User: The target is bacterial holo-[acyl-carrier-protein] synthase.

Target sequence: MLDIEIKGTGIDIIEVSRVNRLIDKYGDDFISKVFTENEWRYCSSKSNPSIHLSLRIAAKEAVAKALGWQKHSIPWKDIEYNVDDEVPKVILNGRLKALAVERGIHKIIVSGTHSKEYAVCNAIAVSK

Starting nanobody: EVQLVESGGGLVQPGGSLRLSCAASGFKVGSWSMSWVRQAPGKGLEWVSYISLYNKKTNYADSVKGRFTISRDNSKNTLYLQMNSLRAEDTASYYCARLDPFTGTYDVWGQGTLVTVSS

Computed backbone of the complex, before any changes:
Amino acid sequence: MLDIEIKGTGIDIIEVSRVNRLIDKYGDDFISKVFTENEWRYCSSKSNPSIHLSLRIAAKEAVAKALGWQKHSIPWKDIEYNVDDEVPKVILNGRLKALAVERGIHKIIVSGTHSKEYAVCNAIAVSK
Amino acid sequence: EVQLVESGGGLVQPGGSLRLSCAASGFKVGSWSMSWVRQAPGKGLEWVSYISLYNKKTNYADSVKGRFTISRDNSKNTLYLQMNSLRAEDTASYYCARLDPFTGTYDVWGQGTLVTVSS
């Protein structure tokens, strides 16, 4: 029997108004620097894209924490948060994928929710 | 299907005004940066005006500053170009276009609407 070990956890909450202010200030540069194309096309199709963009930021922060990322800036596009059939999934690339491999992390389980004002996401990094 | 459809072009006298409309379908016009681009007969494309996602910033070509105003109405999913003090040199087909923030180029174009400024 394979044992499942929790290697780390993370949680983050994001104020939607802060994300709106970043969009106001940086525009398309903010979008292209923080989100993947898949994340943007999904969120921009929603009635209130800022809520869904905020959830992606909370997810990226939570995942980085769960992986033990200790550097000041997160490589934002290395973490992609997707929803397929209402099930959230995380795809890791680049430096965060390398960190996950180094730590023996096989899967990251995420759960997120939002209101009009806040988005929150937790992440659990597991060995198997 | 993602589409842009321009309307409101026509024949106008110098000094006159027109308002162009660009109806968007298949995406929310307020969530994307948008531009008006024009093409005079026998000439290349000339950028005219830009409005950022969420209506936060606008910009204009020097040739139209103070005469043209870009705007949009998110409830109607429509982009506008108000053109005042029209000149013969403004004669062109006018296109609206959606900016792709990842490539920095326009990925969706309308078919264009012709504006003719003539006595």

All structures and binding changes here are computational predictions, not measurements.

Numbering each chain sequentially, does changing the binder's leucine 53 to alanine and lysine 56 to glycine damage the interface?

Reply: Yes, predicted binding suffers badly. In the binder's CDR2, Leu53 rests against target Ile23, Gly27, Asp28 and Trp40, while Lys56 forms a salt bridge with target Asp24. With both side chains cut back, the candidate has no reliable placement. Either loss could be responsible.

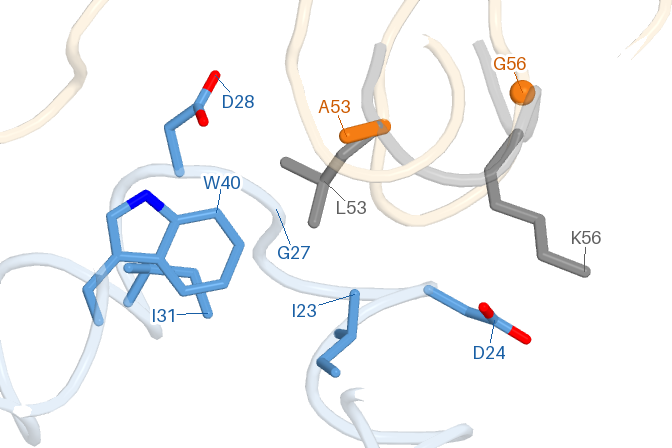
Leucine 53 to alanine and lysine 56 to glycine are overlaid on the earlier pose, with old side chains gray, new ones orange, and target residues including Asp24 and Trp40 blue. In every panel, a dashed line is a polar contact in that particular model; the text goes by what most predictions agree on, which may be fewer bonds.

User: Consider tyrosine 54 to leucine with proline 101 to lysine. Does that raise, lower or preserve binding?

Reply: It lowers predicted binding sharply. Binder Tyr54 touches target Ile23, and Pro101 in CDR3 nestles against target Asp28, Ile31 and Trp40. A long, charged lysine may suit that largely hydrophobic spot poorly, but the modelled complex is uncertain and neither substitution is isolated.

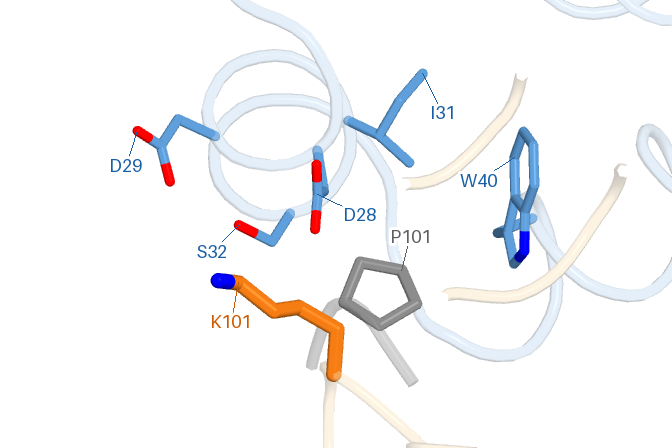
Proline 101 to lysine is shown beside target Asp28, Ile31 and Trp40.

User: How would serine 31 to glycine change the interaction?

Reply: It is predicted to weaken it. Ser31 in CDR1 only grazes target Trp40, Ser44 and Pro49. Glycine loses the brush with Pro49, while binder Lys28 gains contact with target Ser45. These small shifts don't explain the decline, though added loop flexibility might.

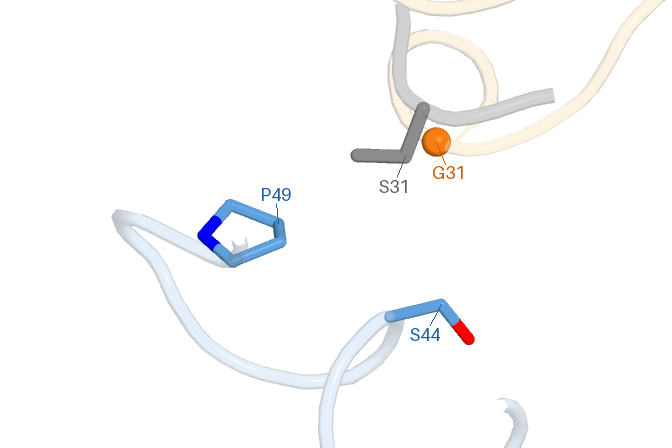
Serine 31 to glycine appears with target Ser44 and Pro49.

User: Might serine 31 to proline with proline 101 to isoleucine bind more poorly?

Reply: Yes, far poorer binding is expected. No dependable arrangement emerges, so the new contacts are unknown. Adding a proline constrains CDR1, while removing one frees CDR3 and puts a branched side chain where a compact ring meets target Ile31 and Trp40. Either could upset the fit.

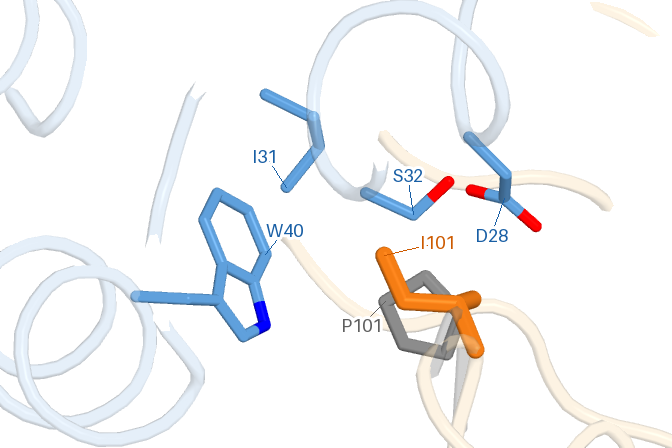
Proline 101 to isoleucine is drawn with target Asp28, Ile31 and Trp40.

User: Does tyrosine 50 to phenylalanine with proline 101 to isoleucine give better affinity than the baseline, still the starting design?

Reply: No, predicted affinity is much poorer. Phenylalanine lacks the hydroxyl through which Tyr50 in CDR2 hydrogen-bonds to target Asp28, and the binder again cannot be placed reliably. Replacing Pro101 recurs in these collapses, which makes it a suspect without proving the case.

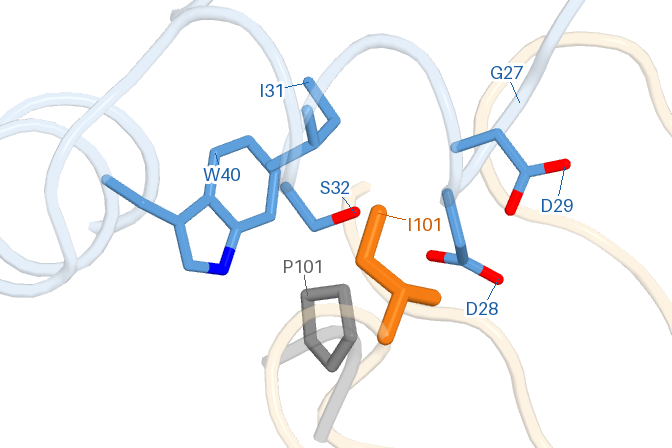
Proline 101 to isoleucine is overlaid on the earlier pose near target Asp28, Ile31 and Trp40.

User: Is lysine 28 to asparagine likely to be harmful?

Reply: No, it is predicted to be beneficial. Lys28 in CDR1 lies against target Lys46 and Ser47, whereas asparagine hydrogen-bonds to the backbone of target Ser44 and Lys46. A short, neutral amide probably suits this exposed backbone better than a positive charge beside another lysine. This candidate becomes the baseline.

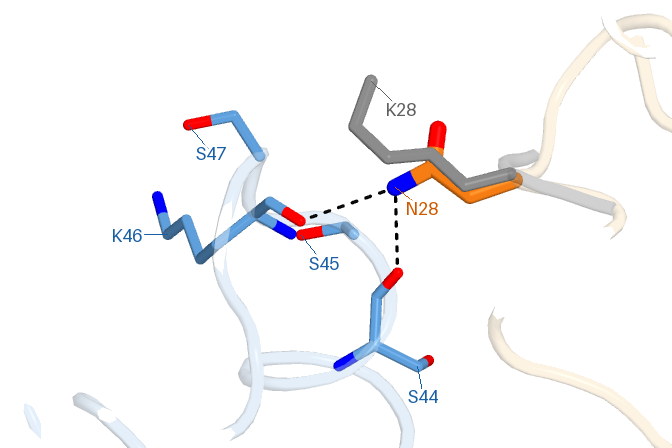
Lysine 28 to asparagine is shown with target Ser44, Ser45, Lys46 and Ser47.

User: Can you tell me whether serine 52 to glutamine with tyrosine 54 to leucine damages the interface?

Reply: It doesn't; predicted binding benefits greatly. In CDR2, Ser52 has no consistent contact, but the longer glutamine reaches target Gly27. Leu54 keeps tyrosine's contacts with target Ile23 and Pro49 and adds Trp40, plausibly fitting that hydrophobic patch better.

Elsewhere, binder Asn28 and Ser31 gain hydrogen bonds to the target backbone at Ser45 and Ser44, respectively, and binder Leu53 gains contact with Trp40. Binder Asp100 loses its salt bridge to target Arg41. Neither substitution can take sole credit, and both enter the baseline.

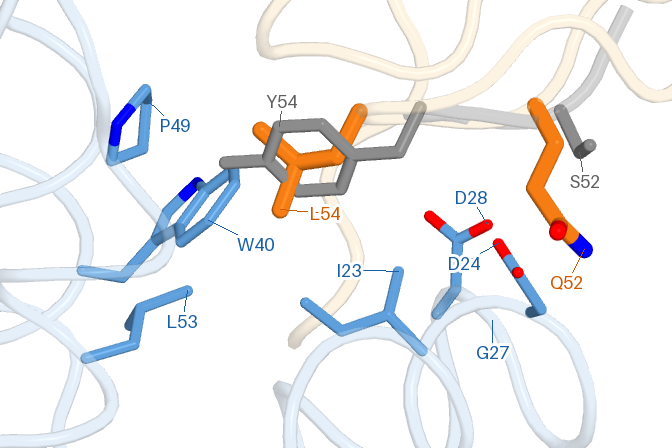
Serine 52 to glutamine and tyrosine 54 to leucine appear with target Ile23, Gly27, Trp40 and Pro49.

User: Take proline 101 to leucine with phenylalanine 102 to glutamate. Does binding rise, fall or hold?

Reply: It falls steeply in the prediction. Phe102 in CDR3 sits among target Ile31, Ser32, Phe35, Thr36, Glu37 and Trp40. Glutamate removes its ring and could bring negative charge near Glu37. However, Pro101 changes too, and there is no trustworthy complex to inspect.

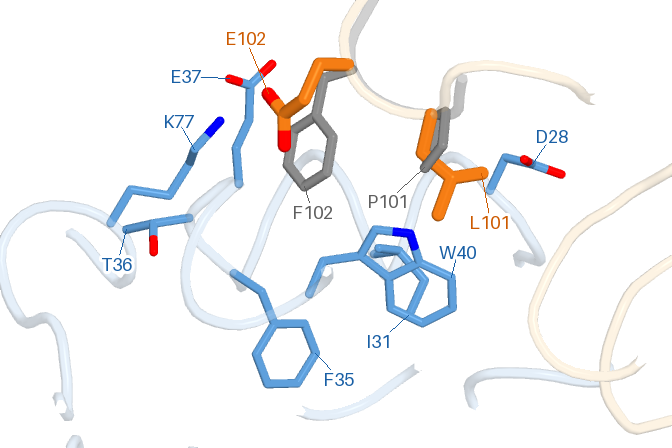
Proline 101 to leucine and phenylalanine 102 to glutamate are overlaid on the earlier pose near target Ile31, Glu37 and Trp40.

User: What would asparagine 28 to leucine with phenylalanine 102 to tryptophan do to the interaction?

Reply: It would be expected to weaken it. Binder Leu28 touches target Ser45, but its side chain cannot make asparagine's hydrogen bonds. Trp102 keeps most of phenylalanine's neighbours but loses target Phe35, and binder Pro101 loses target Trp40. Both the missing bonds and the bulkier ring may contribute.

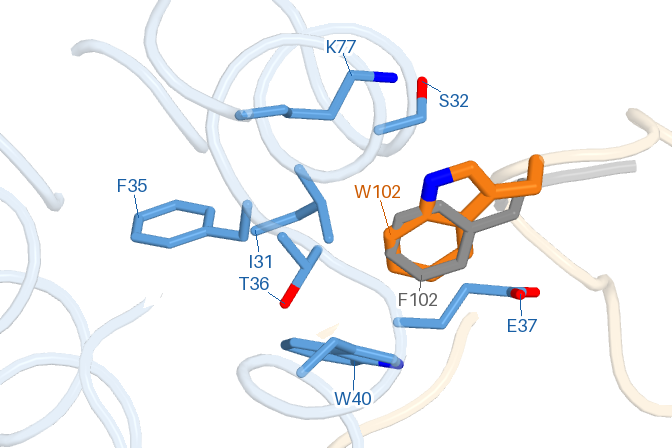
Phenylalanine 102 to tryptophan is drawn with target Ile31, Phe35, Glu37 and Trp40.

User: Should tyrosine 50 to phenylalanine with leucine 99 to proline bind more poorly?

Reply: No, similar binding is expected. Binder Phe50 gives up the hydrogen bond to target Asp28, and position 99 in CDR3 only skims that aspartate as either leucine or proline. The bond seems dispensable here, which adds suspicion to isoleucine 101 in the earlier pairing with Phe50. The baseline stays.

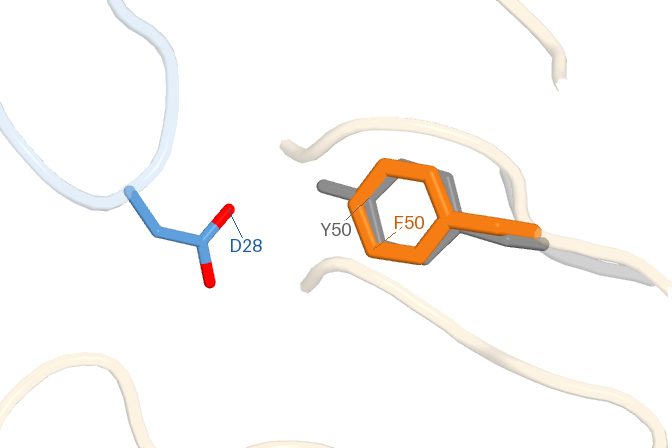
Tyrosine 50 to phenylalanine is shown beside target Asp28.

User: Does proline 101 to methionine with phenylalanine 102 to glutamate improve on the baseline's affinity?

Reply: No, computed affinity is far poorer. The candidate finds no convincing position on the target. Methionine is hydrophobic and flexible, yet paired with glutamate it apparently cannot replace the rings that cover target Ile31 and Trp40.

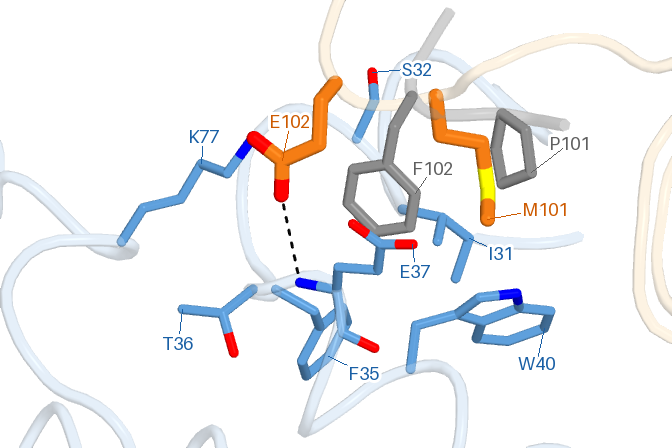
Proline 101 to methionine and phenylalanine 102 to glutamate appear with target Ile31, Phe35, Glu37 and Trp40.

User: Is aspartate 100 to arginine likely to hurt binding?

Reply: No, it is predicted to be about neutral. Asp100 in CDR3 lies near the similarly charged target Glu37. Arginine forms a salt bridge there but approaches target Arg41, perhaps trading one repulsion for another. Binder Trp32 also gains contact with target Ser44, while Phe102 loses target Phe35. The baseline keeps Asp100.

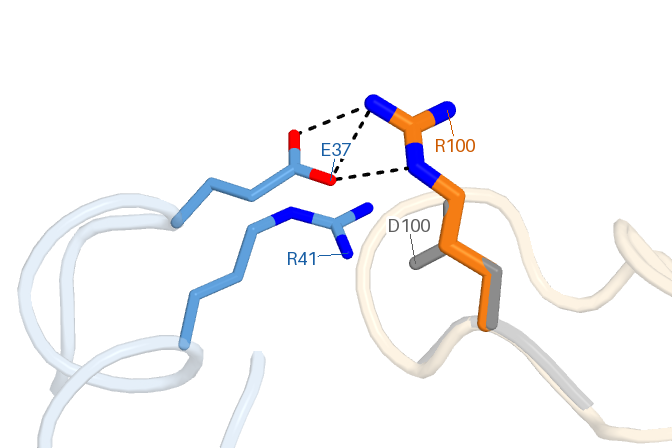
Aspartate 100 to arginine is drawn with target Glu37 and Arg41.

User: Would asparagine 55 to histidine damage the interface?

Reply: No, predicted binding holds. Either residue at this CDR2 position hydrogen-bonds to target Asp24, and histidine also leans against it. Binder Gln52 gains a hydrogen bond to the backbone of target Ile23 as binder Lys57 loses one to that of Asp24. These changes may cancel, and histidine is not carried forward.

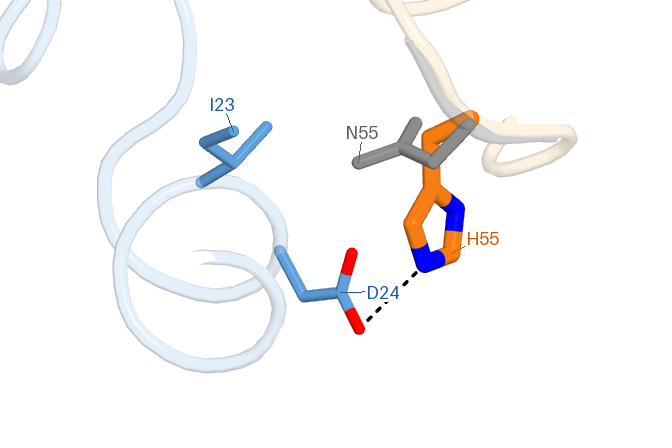
Asparagine 55 to histidine is shown with target Ile23 and Asp24.

User: Consider asparagine 55 to glycine with leucine 99 to lysine. Is binding raised, lowered or preserved?

Reply: It is predicted to rise. Binder Lys99 forms a salt bridge with target Asp28, which leucine hardly reaches. Gly55 gives up the hydrogen bond to target Asp24, but binder Gln52 now bonds to the backbone of target Ile23 and Asp24. The gain could come from the charge pairing, from glycine letting CDR2 settle, or both. Both substitutions join the baseline.

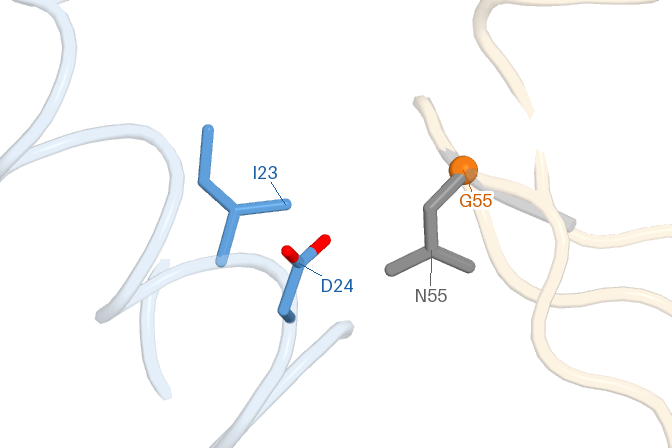
Asparagine 55 to glycine appears beside target Ile23 and Asp24.

User: How would leucine 53 to glycine with lysine 99 to threonine change the interaction?

Reply: It is expected to weaken it severely. Glycine removes the side chain that binder Leu53 sets against target Gly27, Asp28, Ile31 and Trp40, and neutral threonine cannot keep the salt bridge to Asp28. No reliable complex is modelled, as when Leu53 is shortened to alanine, though each case also removes a lysine.

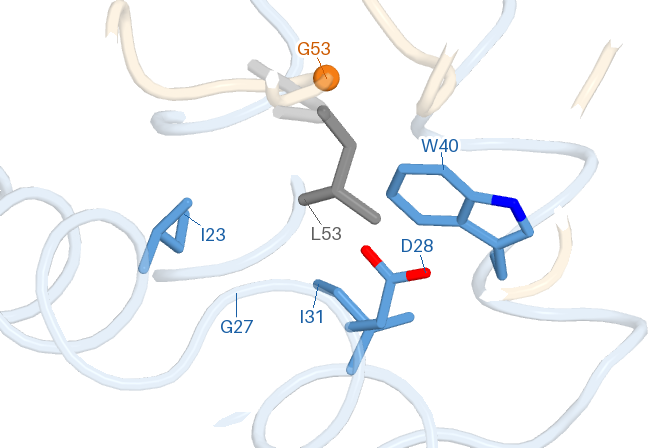
Leucine 53 to glycine is overlaid on the earlier pose near target Gly27, Asp28, Ile31 and Trp40.

User: Might glutamine 52 to serine with leucine 53 to phenylalanine bind more poorly?

Reply: Yes, much poorer binding is expected. Serine loses glutamine's hydrogen bonds to the target backbone and its contact with Gly27. Binder Phe53 keeps leucine's contacts and adds target Ile23, but neighbouring Leu54 loses target Trp40. The larger ring may crowd its neighbour, although that cannot be separated from the loss of Gln52.

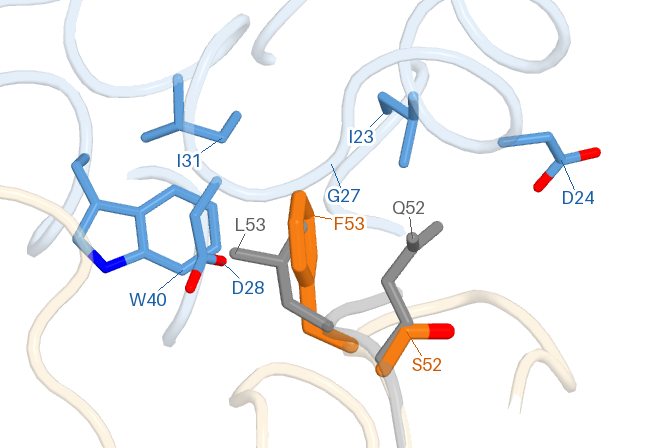
Glutamine 52 to serine and leucine 53 to phenylalanine are drawn with target Ile23, Asp24, Gly27 and Trp40.

User: Which design is best overall?

Reply: The best combines lysine 28 to asparagine, serine 52 to glutamine, tyrosine 54 to leucine, asparagine 55 to glycine and leucine 99 to lysine. It is predicted to bind far better than the starting nanobody, with a confidently modelled interface.

Its sequence: EVQLVESGGGLVQPGGSLRLSCAASGFNVGSWSMSWVRQAPGKGLEWVSYIQLLGKKTNYADSVKGRFTISRDNSKNTLYLQMNSLRAEDTASYYCARKDPFTGTYDVWGQGTLVTVSS

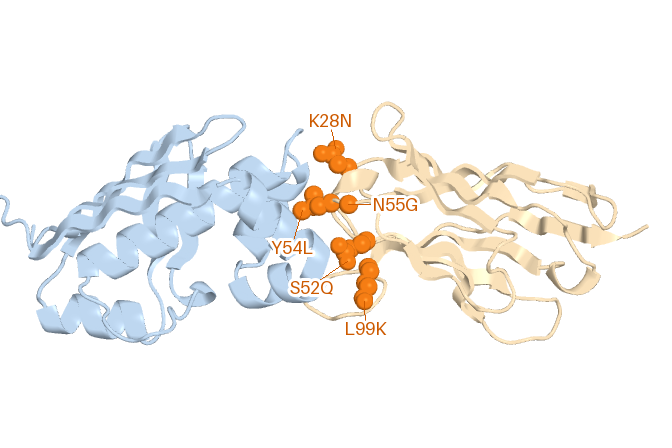
The whole complex shows the target in pale blue and the binder in pale orange, with side chains that differ from the start as orange spheres.

User: What does this target want from a binder?

Reply: The predictions favor a hydrophobic core around target Trp40, with binder Leu53, Pro101 and Phe102 also covering Ile31, Leu54 reaching Ile23 and Pro49, and Trp32 alongside. Around it, they favor amides that reach the target backbone: Asn28 at target Ser44 and Ser45, and Gln52 at target Ile23 and Asp24. Binder Ser31 adds a hydrogen bond to Ser44. Target Asp28 takes a hydrogen bond from binder Ser33 and a salt bridge from Lys99, which is favored together with Gly55.

They disfavor glycine at binder position 31 and candidates that shrink or enlarge Leu53, replace Pro101, put glutamate or tryptophan at 102, or give up those amides, though most of that evidence comes from paired substitutions. Reversing the charge at 100, near both target Glu37 and Arg41, offers no clear predicted gain.